# Reading a minibinder interface on a bacterial HIT domain-containing protein

A lone glutamate is the only acidic residue in the binding site of our target, a bacterial HIT domain-containing protein. The site also offers hydrophobic helices and loops bearing lysines and histidines.

The target sequence: MKLGKFLFSMAKTPIGDYIVGTTFESLSGALPVKRVYENDIVIAFWHPKPFWEQHVLIVPKKKIKNVVSLQDSDMVYVNEVFKAVKIIVEQLNWKEYTLLVNGGDRQEVNQMHFHLCTGKELN

The starting 87-residue minibinder: SKDDFEVLEMILEQMLKNAKGSSVKDDPGISQEDFDKLKAEHIKNLEYFIKQVRNGKISEEEADDFFDFFIDINGGKAKILFIALIS

Structure prediction before any mutation:
Amino acid sequence: MKLGKFLFSMAKTPIGDYIVGTTFESLSGALPVKRVYENDIVIAFWHPKPFWEQHVLIVPKKKIKNVVSLQDSDMVYVNEVFKAVKIIVEQLNWKEYTLLVNGGDRQEVNQMHFHLCTGKELN
Amino acid sequence: SKDDFEVLEMILEQMLKNAKGSSVKDDPGISQEDFDKLKAEHIKNLEYFIKQVRNGKISEEEADDFFDFFIDINGGKAKILFIALIS
Repeated sequence: MKLGKFLFSMAKTPIGDYIVGTTFESLSGALPVKRVYENDIVIAFWHPKPFWEQHVLIVPKKKIKNVVSLQDSDMVYVNEVFKAVKIIVEQLNWKEYTLLVNGGDRQEVNQMHFHLCTGKELN
Repeated sequence: SKDDFEVLEMILEQMLKNAKGSSVKDDPGISQEDFDKLKAEHIKNLEYFIKQVRNGKISEEEADDFFDFFIDINGGKAKILFIALIS
């Protein structure tokens, strides 16, 4: 069995999906990405395939599936996301911006993440 | 590349650690018996592939296929978050 086919078959199981999902949380501190801002709690980096002229992703360093699954103990991560937004907008001197988070059927990745964007939407 | 194999091993090792630390409460829709069987099967396969990576028995093409499948699991936007996690 090839490695890629193993991963695919494992991820179809509920425990396999859990293992894949928690990998983002566990590896967040070792990401070799083009960072915009980082601390022990969140990482913000340039989107490698942007949908906007300037497009930053902000991701908590903990596995949090989505906004509606947030627990009180998770709110430190949300607080640090908003602090990162303030710092990034000020440092980049953005005159306009959108901060968004997708939920429900709009969310295609099972890790809560925020888009901080400016300029025209790209096609 | 050498960095790709190091990243691949790192991901598999973390998956193994998370698999060993999982419990049936992390999957409440499954019986303890079915959970134990799946967990043991996943651990066995993860250990096998980690050994294959360490022994240089995984080609660059197979590593790339792994990254592609891992990215595609959660749809298109999962691709970007996964790339960010491993790049």

Every structure and binding effect here is computed, not measured. Each variant mutates the working design, meaning the best binder so far.

## 1. K77T and L85G

In binder helix 4, Lys77 touches target Glu108 and makes a backbone hydrogen bond to it, while Leu85 meets target Phe24 and Leu31. Should this variant bind worse than the start?

No, it is predicted to bind about the same, so the start stays. Thr77 touches target Phe24 and Gly85 has no steady partner. Contacts gained elsewhere may offset the losses.

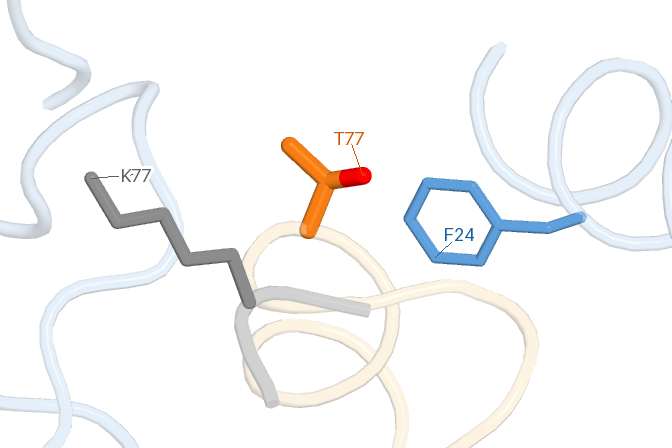
K77T beside target Phe24, with the old side chain gray, the new one orange and target residues blue. Dashes in these pictures mark polar contacts in a single prediction; the description keeps to bonds found in a majority of the models.

## 2. L12F and S87F

Binder Leu12, in helix 1, rests on target Leu3, and terminal Ser87 grazes target Pro32 and Val33. Do two phenylalanines favor or disfavor complex formation?

Neither, in the prediction, and they are set aside. The pose shifts, with Phe12 still on target Leu3 and Phe87 reaching target Pro48. The added bulk seems merely to exchange contacts.

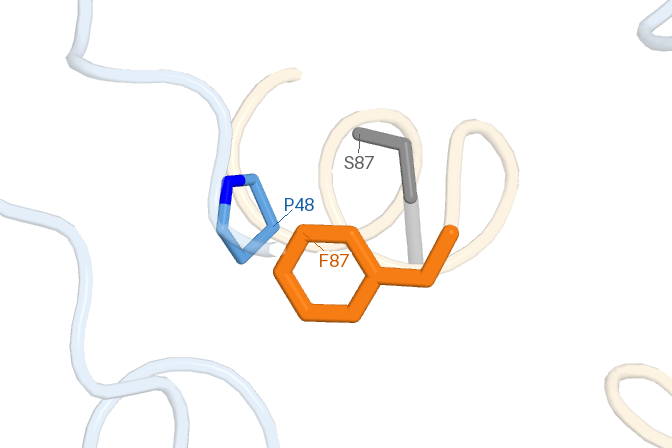
S87F beside target Pro48.

## 3. D3R and D4K

Neither aspartate in binder helix 1 touches the target steadily. If both become basic, which way does binding move?

Far upward, by prediction, and this becomes the working design. Lys4 lies against target Glu108 and hydrogen-bonds to its backbone, while binder Asp68 gains a salt bridge to target Lys63. Reversing the charges plausibly suits the glutamate's surroundings, although Arg3 sits near the like-charged target Lys49. Neither mutation can be credited alone.

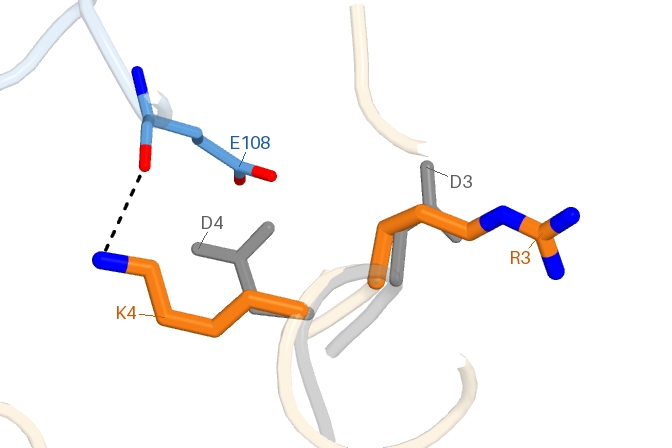
D4K and D3R with target Glu108.

## 4. Q14N and D27V

Gln14, in binder helix 1, contacts target Thr23, Ser26 and Leu27, and binder loop residue Asp27 meets target Pro14. Does binding drop?

No, predicted binding climbs, and both mutations carry forward. Asn14 only brushes the old partners, while Val27 covers target Pro14 and Ile15. That nonpolar patch probably prefers valine to a carboxylate, though the two effects are not separated.

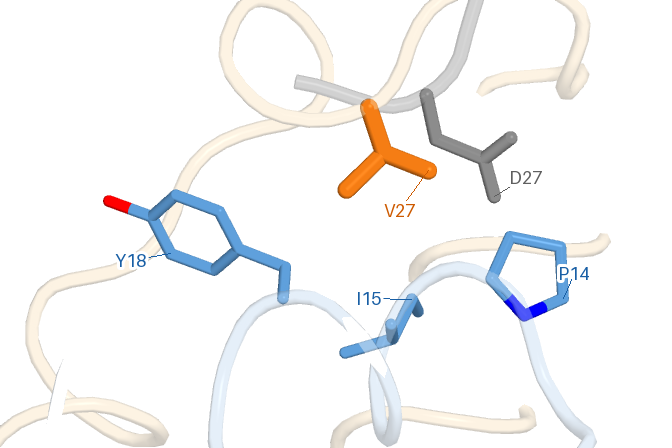
D27V with target Pro14, Ile15 and Tyr18.

## 5. N45I

Asn45, in binder helix 2, leans on target Phe6. Is binding up, down or flat with isoleucine?

Flat, as computed, so asparagine stays. Ile45 meets the same ring, suggesting that extra hydrophobicity adds little here.

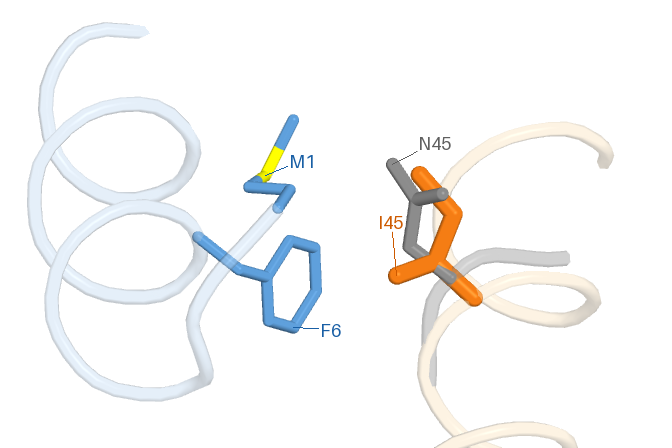
N45I with target Met1 and Phe6.

## 6. F69I

Phe69, in binder helix 3, touches target Gly4. Should isoleucine bind worse?

No, it is expected to bind better, and it joins the working design. Ile69 reaches target Gly4, Leu7 and Phe8, so the branched chain apparently fits this helix better than the ring.

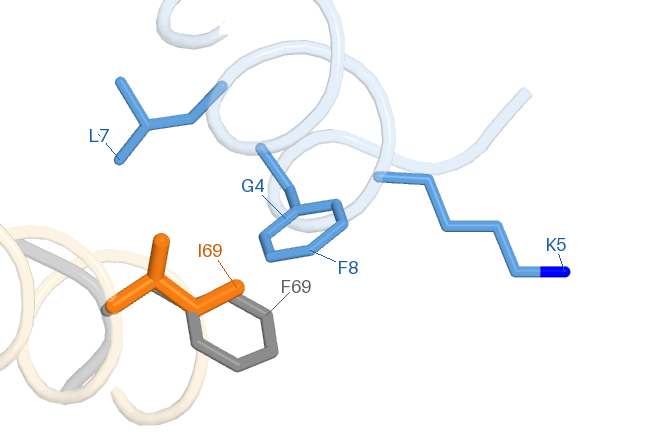
F69I with target Gly4, Lys5, Leu7 and Phe8.

## 7. I80A and I83E

In binder helix 4, Ile80 contacts target Val33, Phe45 and Val59, and Ile83 contacts target Val59, Val109, Gln111 and His113. Is complex formation favored or disfavored?

Strongly disfavored, by prediction, so both isoleucines stay. Ala80 scarcely reaches target Phe45, Glu83 only skims target Val109, and binder Lys4 releases target Glu108. Removing hydrophobic bulk and adding charge could both contribute.

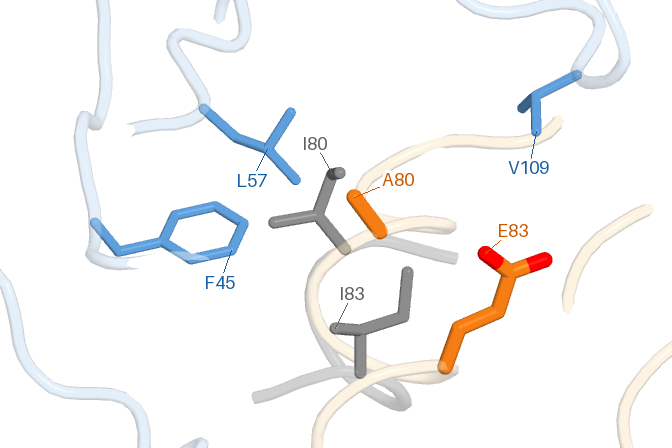
I83E and I80A with target Phe45, Leu57 and Val109.

## 8. H42V and I83Y

His42, in binder helix 2, touches target Met10, Ile15 and Ile19 and hydrogen-bonds to target Thr13. Binder Ile83 has the four partners just described. Which way would binding move?

Sharply downward, the prediction says. Val42 keeps only target Met10, and Tyr83 only target Val59 and Gln111. Tyrosine may be too large for its niche, but either mutation could carry the cost.

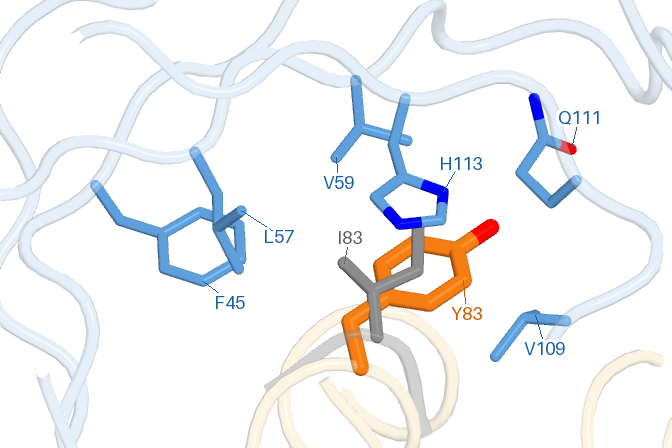
I83Y with target Phe45, Leu57, Val59, Val109, Gln111 and His113.

## 9. H42T and E62W

Binder His42, bonded to target Thr13, changes again, along with helix 3 residue Glu62, which touches target Lys2. Does binding drop?

No, modelled binding holds steady, and the working design stands. Thr42 keeps only target Met10, while Trp62 spreads over target Met1, Lys2 and Leu3. Either the histidine is dispensable or the tryptophan compensates.

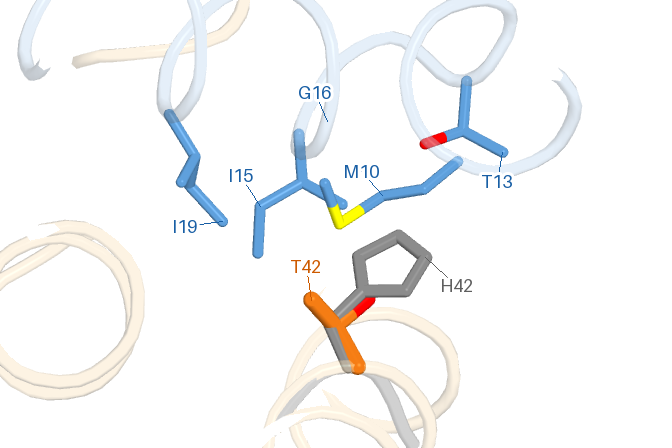
H42T with target Met10, Thr13, Ile15, Gly16 and Ile19.

## 10. R3P and I69T

Binder Arg3 lies near target Lys49, and binder Ile69 covers target Gly4, Leu7 and Phe8. Up, down or flat?

Predicted binding goes down. Pro3 touches target Glu108, but binder Lys4 loses its backbone hydrogen bond there, and Thr69 leaves target Gly4. Proline's rigidity or threonine's polarity may be responsible.

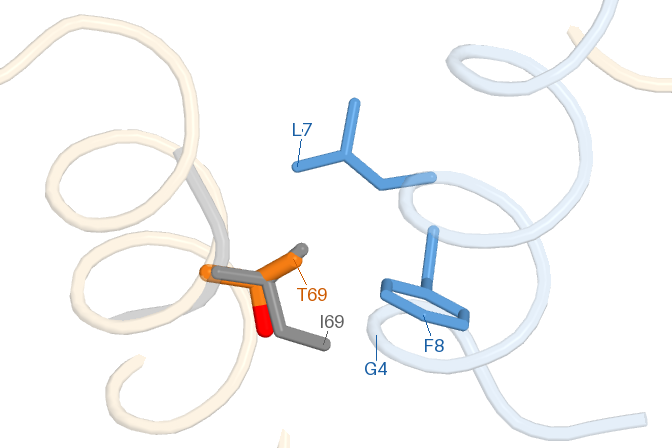
I69T with target Gly4, Leu7 and Phe8.

## 11. L85F

Binder Leu85 now rests on target Leu31. Should phenylalanine bind worse?

Yes, it is predicted to bind worse than the working design. Phe85 reaches target Leu27 as well, but binder Met10 loses that contact and binder Lys4 loses its backbone hydrogen bond. The ring may disturb more than it adds.

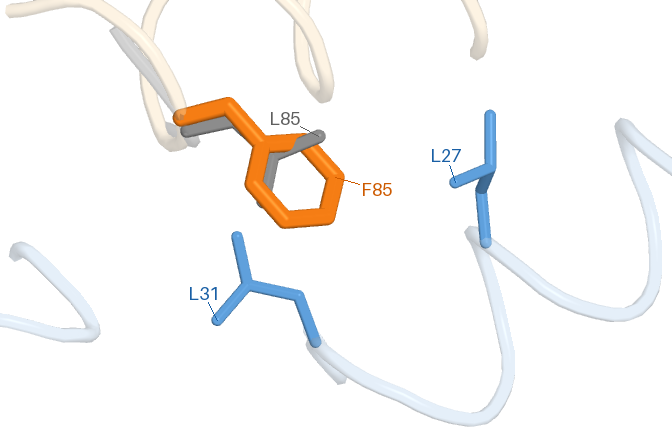
L85F with target Leu27 and Leu31.

## 12. L85Y

The same binder leucine, against target Leu31, becomes tyrosine. Is complex formation favored or disfavored?

Neither, as modelled, so leucine remains. Tyr85 touches target Leu27 and Leu31 and hydrogen-bonds to the former's backbone. That bond may repay the cost of accommodating a ring.

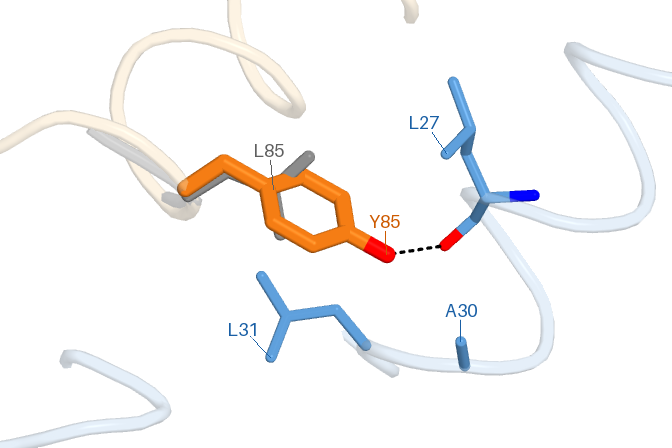
L85Y with target Leu27, Ala30 and Leu31.

## 13. L12W and K79D

Binder Leu12 touches target Leu3, and Lys79, in helix 4, hydrogen-bonds to target Gln111 and the backbone of target Pro60. Where would these mutations take binding?

Far downward, by computation. Trp12 stays on target Leu3. Asp79 loses both hydrogen bonds and pairs with target Lys63, whose salt bridge to binder Asp68 disappears. This looks like a poor trade, though the tryptophan may also matter.

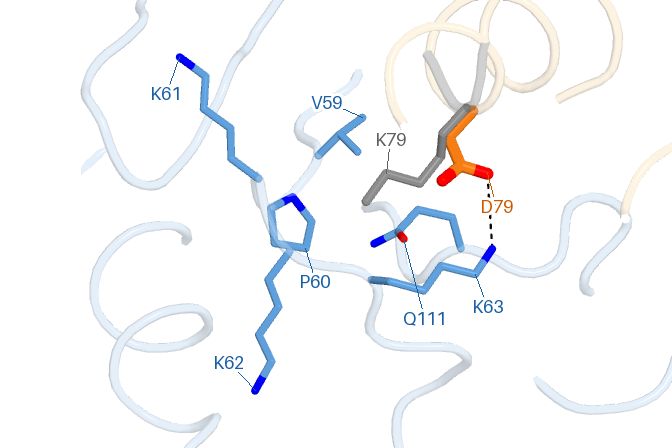
K79D with target Pro60, Lys63, Gln111 and their neighbors.

## 14. S1K

Ser1, at the binder's tip, brushes target Glu108. Does binding drop with lysine?

No, predicted binding holds, and serine stays. Lys1 finds no lasting partner, perhaps because the chain end is mobile.

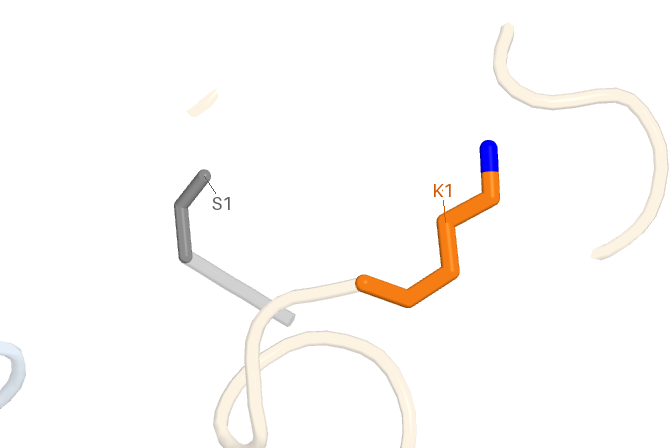
S1K, with no target residue near enough to draw.

## 15. I80V and A84L

Binder Ile80 meets target Val33, Phe45 and Val59, and Ala84, a turn along, meets target Pro48. Is binding up, down or flat?

Far down, in the prediction. Val80 retains only target Phe45, while Leu84 touches target Leu31, Phe45 and Pro48. Bulk at one position apparently cannot replace fit at the other, and may itself crowd the helix.

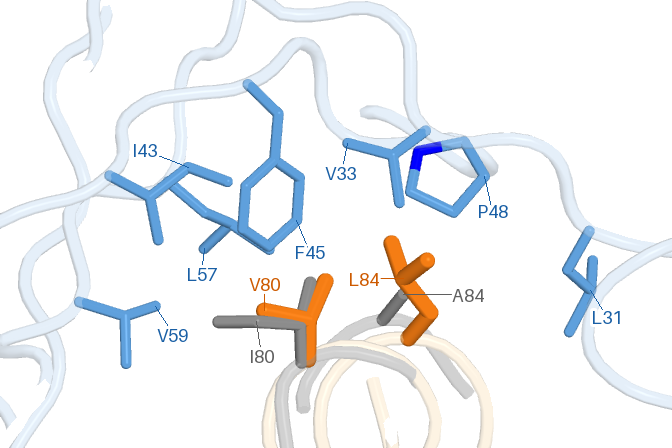
A84L and I80V with target residues including Leu31, Val33, Phe45, Pro48 and Val59.

## 16. V27E and S87N

Binder Val27 covers target Pro14, Ile15 and Tyr18, and binder Ser87 hydrogen-bonds to target His47 and His113. Should this variant bind worse?

Yes, it is expected to bind far worse. Asn87 keeps both bonds and adds contact with target His115, while Glu27 loses target Tyr18. Charge on that nonpolar patch is a plausible cause, but is not tested alone.

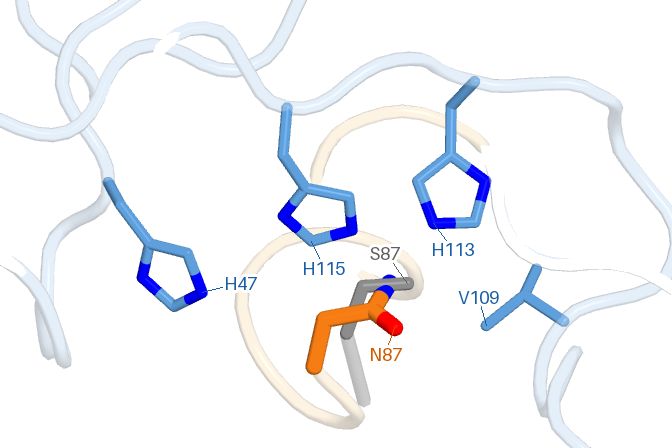
S87N with target His47, Val109, His113 and His115.

## 17. I86L

Ile86, in binder helix 4, contacts target Glu108 and Val109. Does leucine favor or disfavor the complex?

It is predicted to disfavor it. Leu86 keeps only target Val109, and binder Lys4 loses its backbone hydrogen bond. Side-chain branching seems to matter beside this target loop.

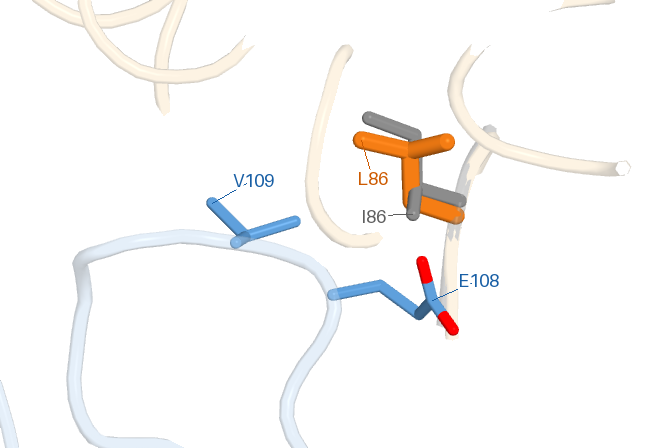
I86L with target Glu108 and Val109.

## The resulting design and its target

The best design is variant 6, carrying D3R, D4K, Q14N, D27V and F69I. It is predicted to bind far better than the start, with a confidently modelled interface.

Its sequence: SKRKFEVLEMILENMLKNAKGSSVKDVPGISQEDFDKLKAEHIKNLEYFIKQVRNGKISEEEADDFFDIFIDINGGKAKILFIALIS

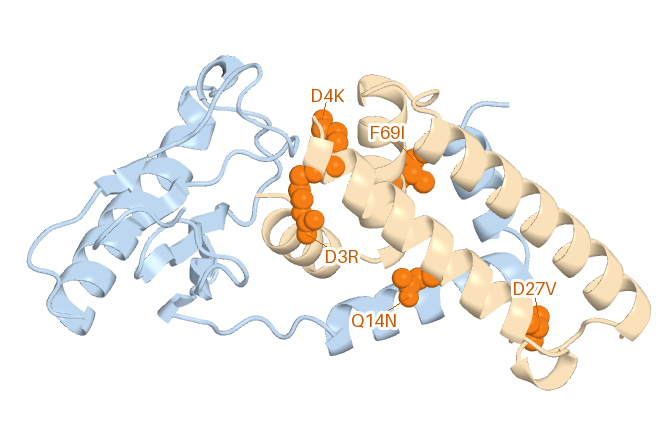
The whole complex, with the target pale blue, the binder pale orange and side chains that differ from the start as orange spheres.

Along the target's helices, the predictions favor branched hydrophobic side chains: binder Ile69 against target Gly4, Leu7 and Phe8, and probably binder Val27 against target Pro14, Ile15 and Tyr18. In binder helix 4, they favor keeping Lys79, a small residue at 84, and isoleucines at 80, 83 and 86, although only the last is tested alone.

Near target Glu108, they favor the basic binder pair Arg3 and Lys4 over aspartates. Every variant predicted to weaken binding loses the Lys4 backbone hydrogen bond, which may be a cause or a symptom. The predictions argue against phenylalanine at binder position 85 and, with the doubt that paired mutations leave, against shrinking 80, enlarging 83 or 84, or placing acidic side chains at 27, 79 or 83.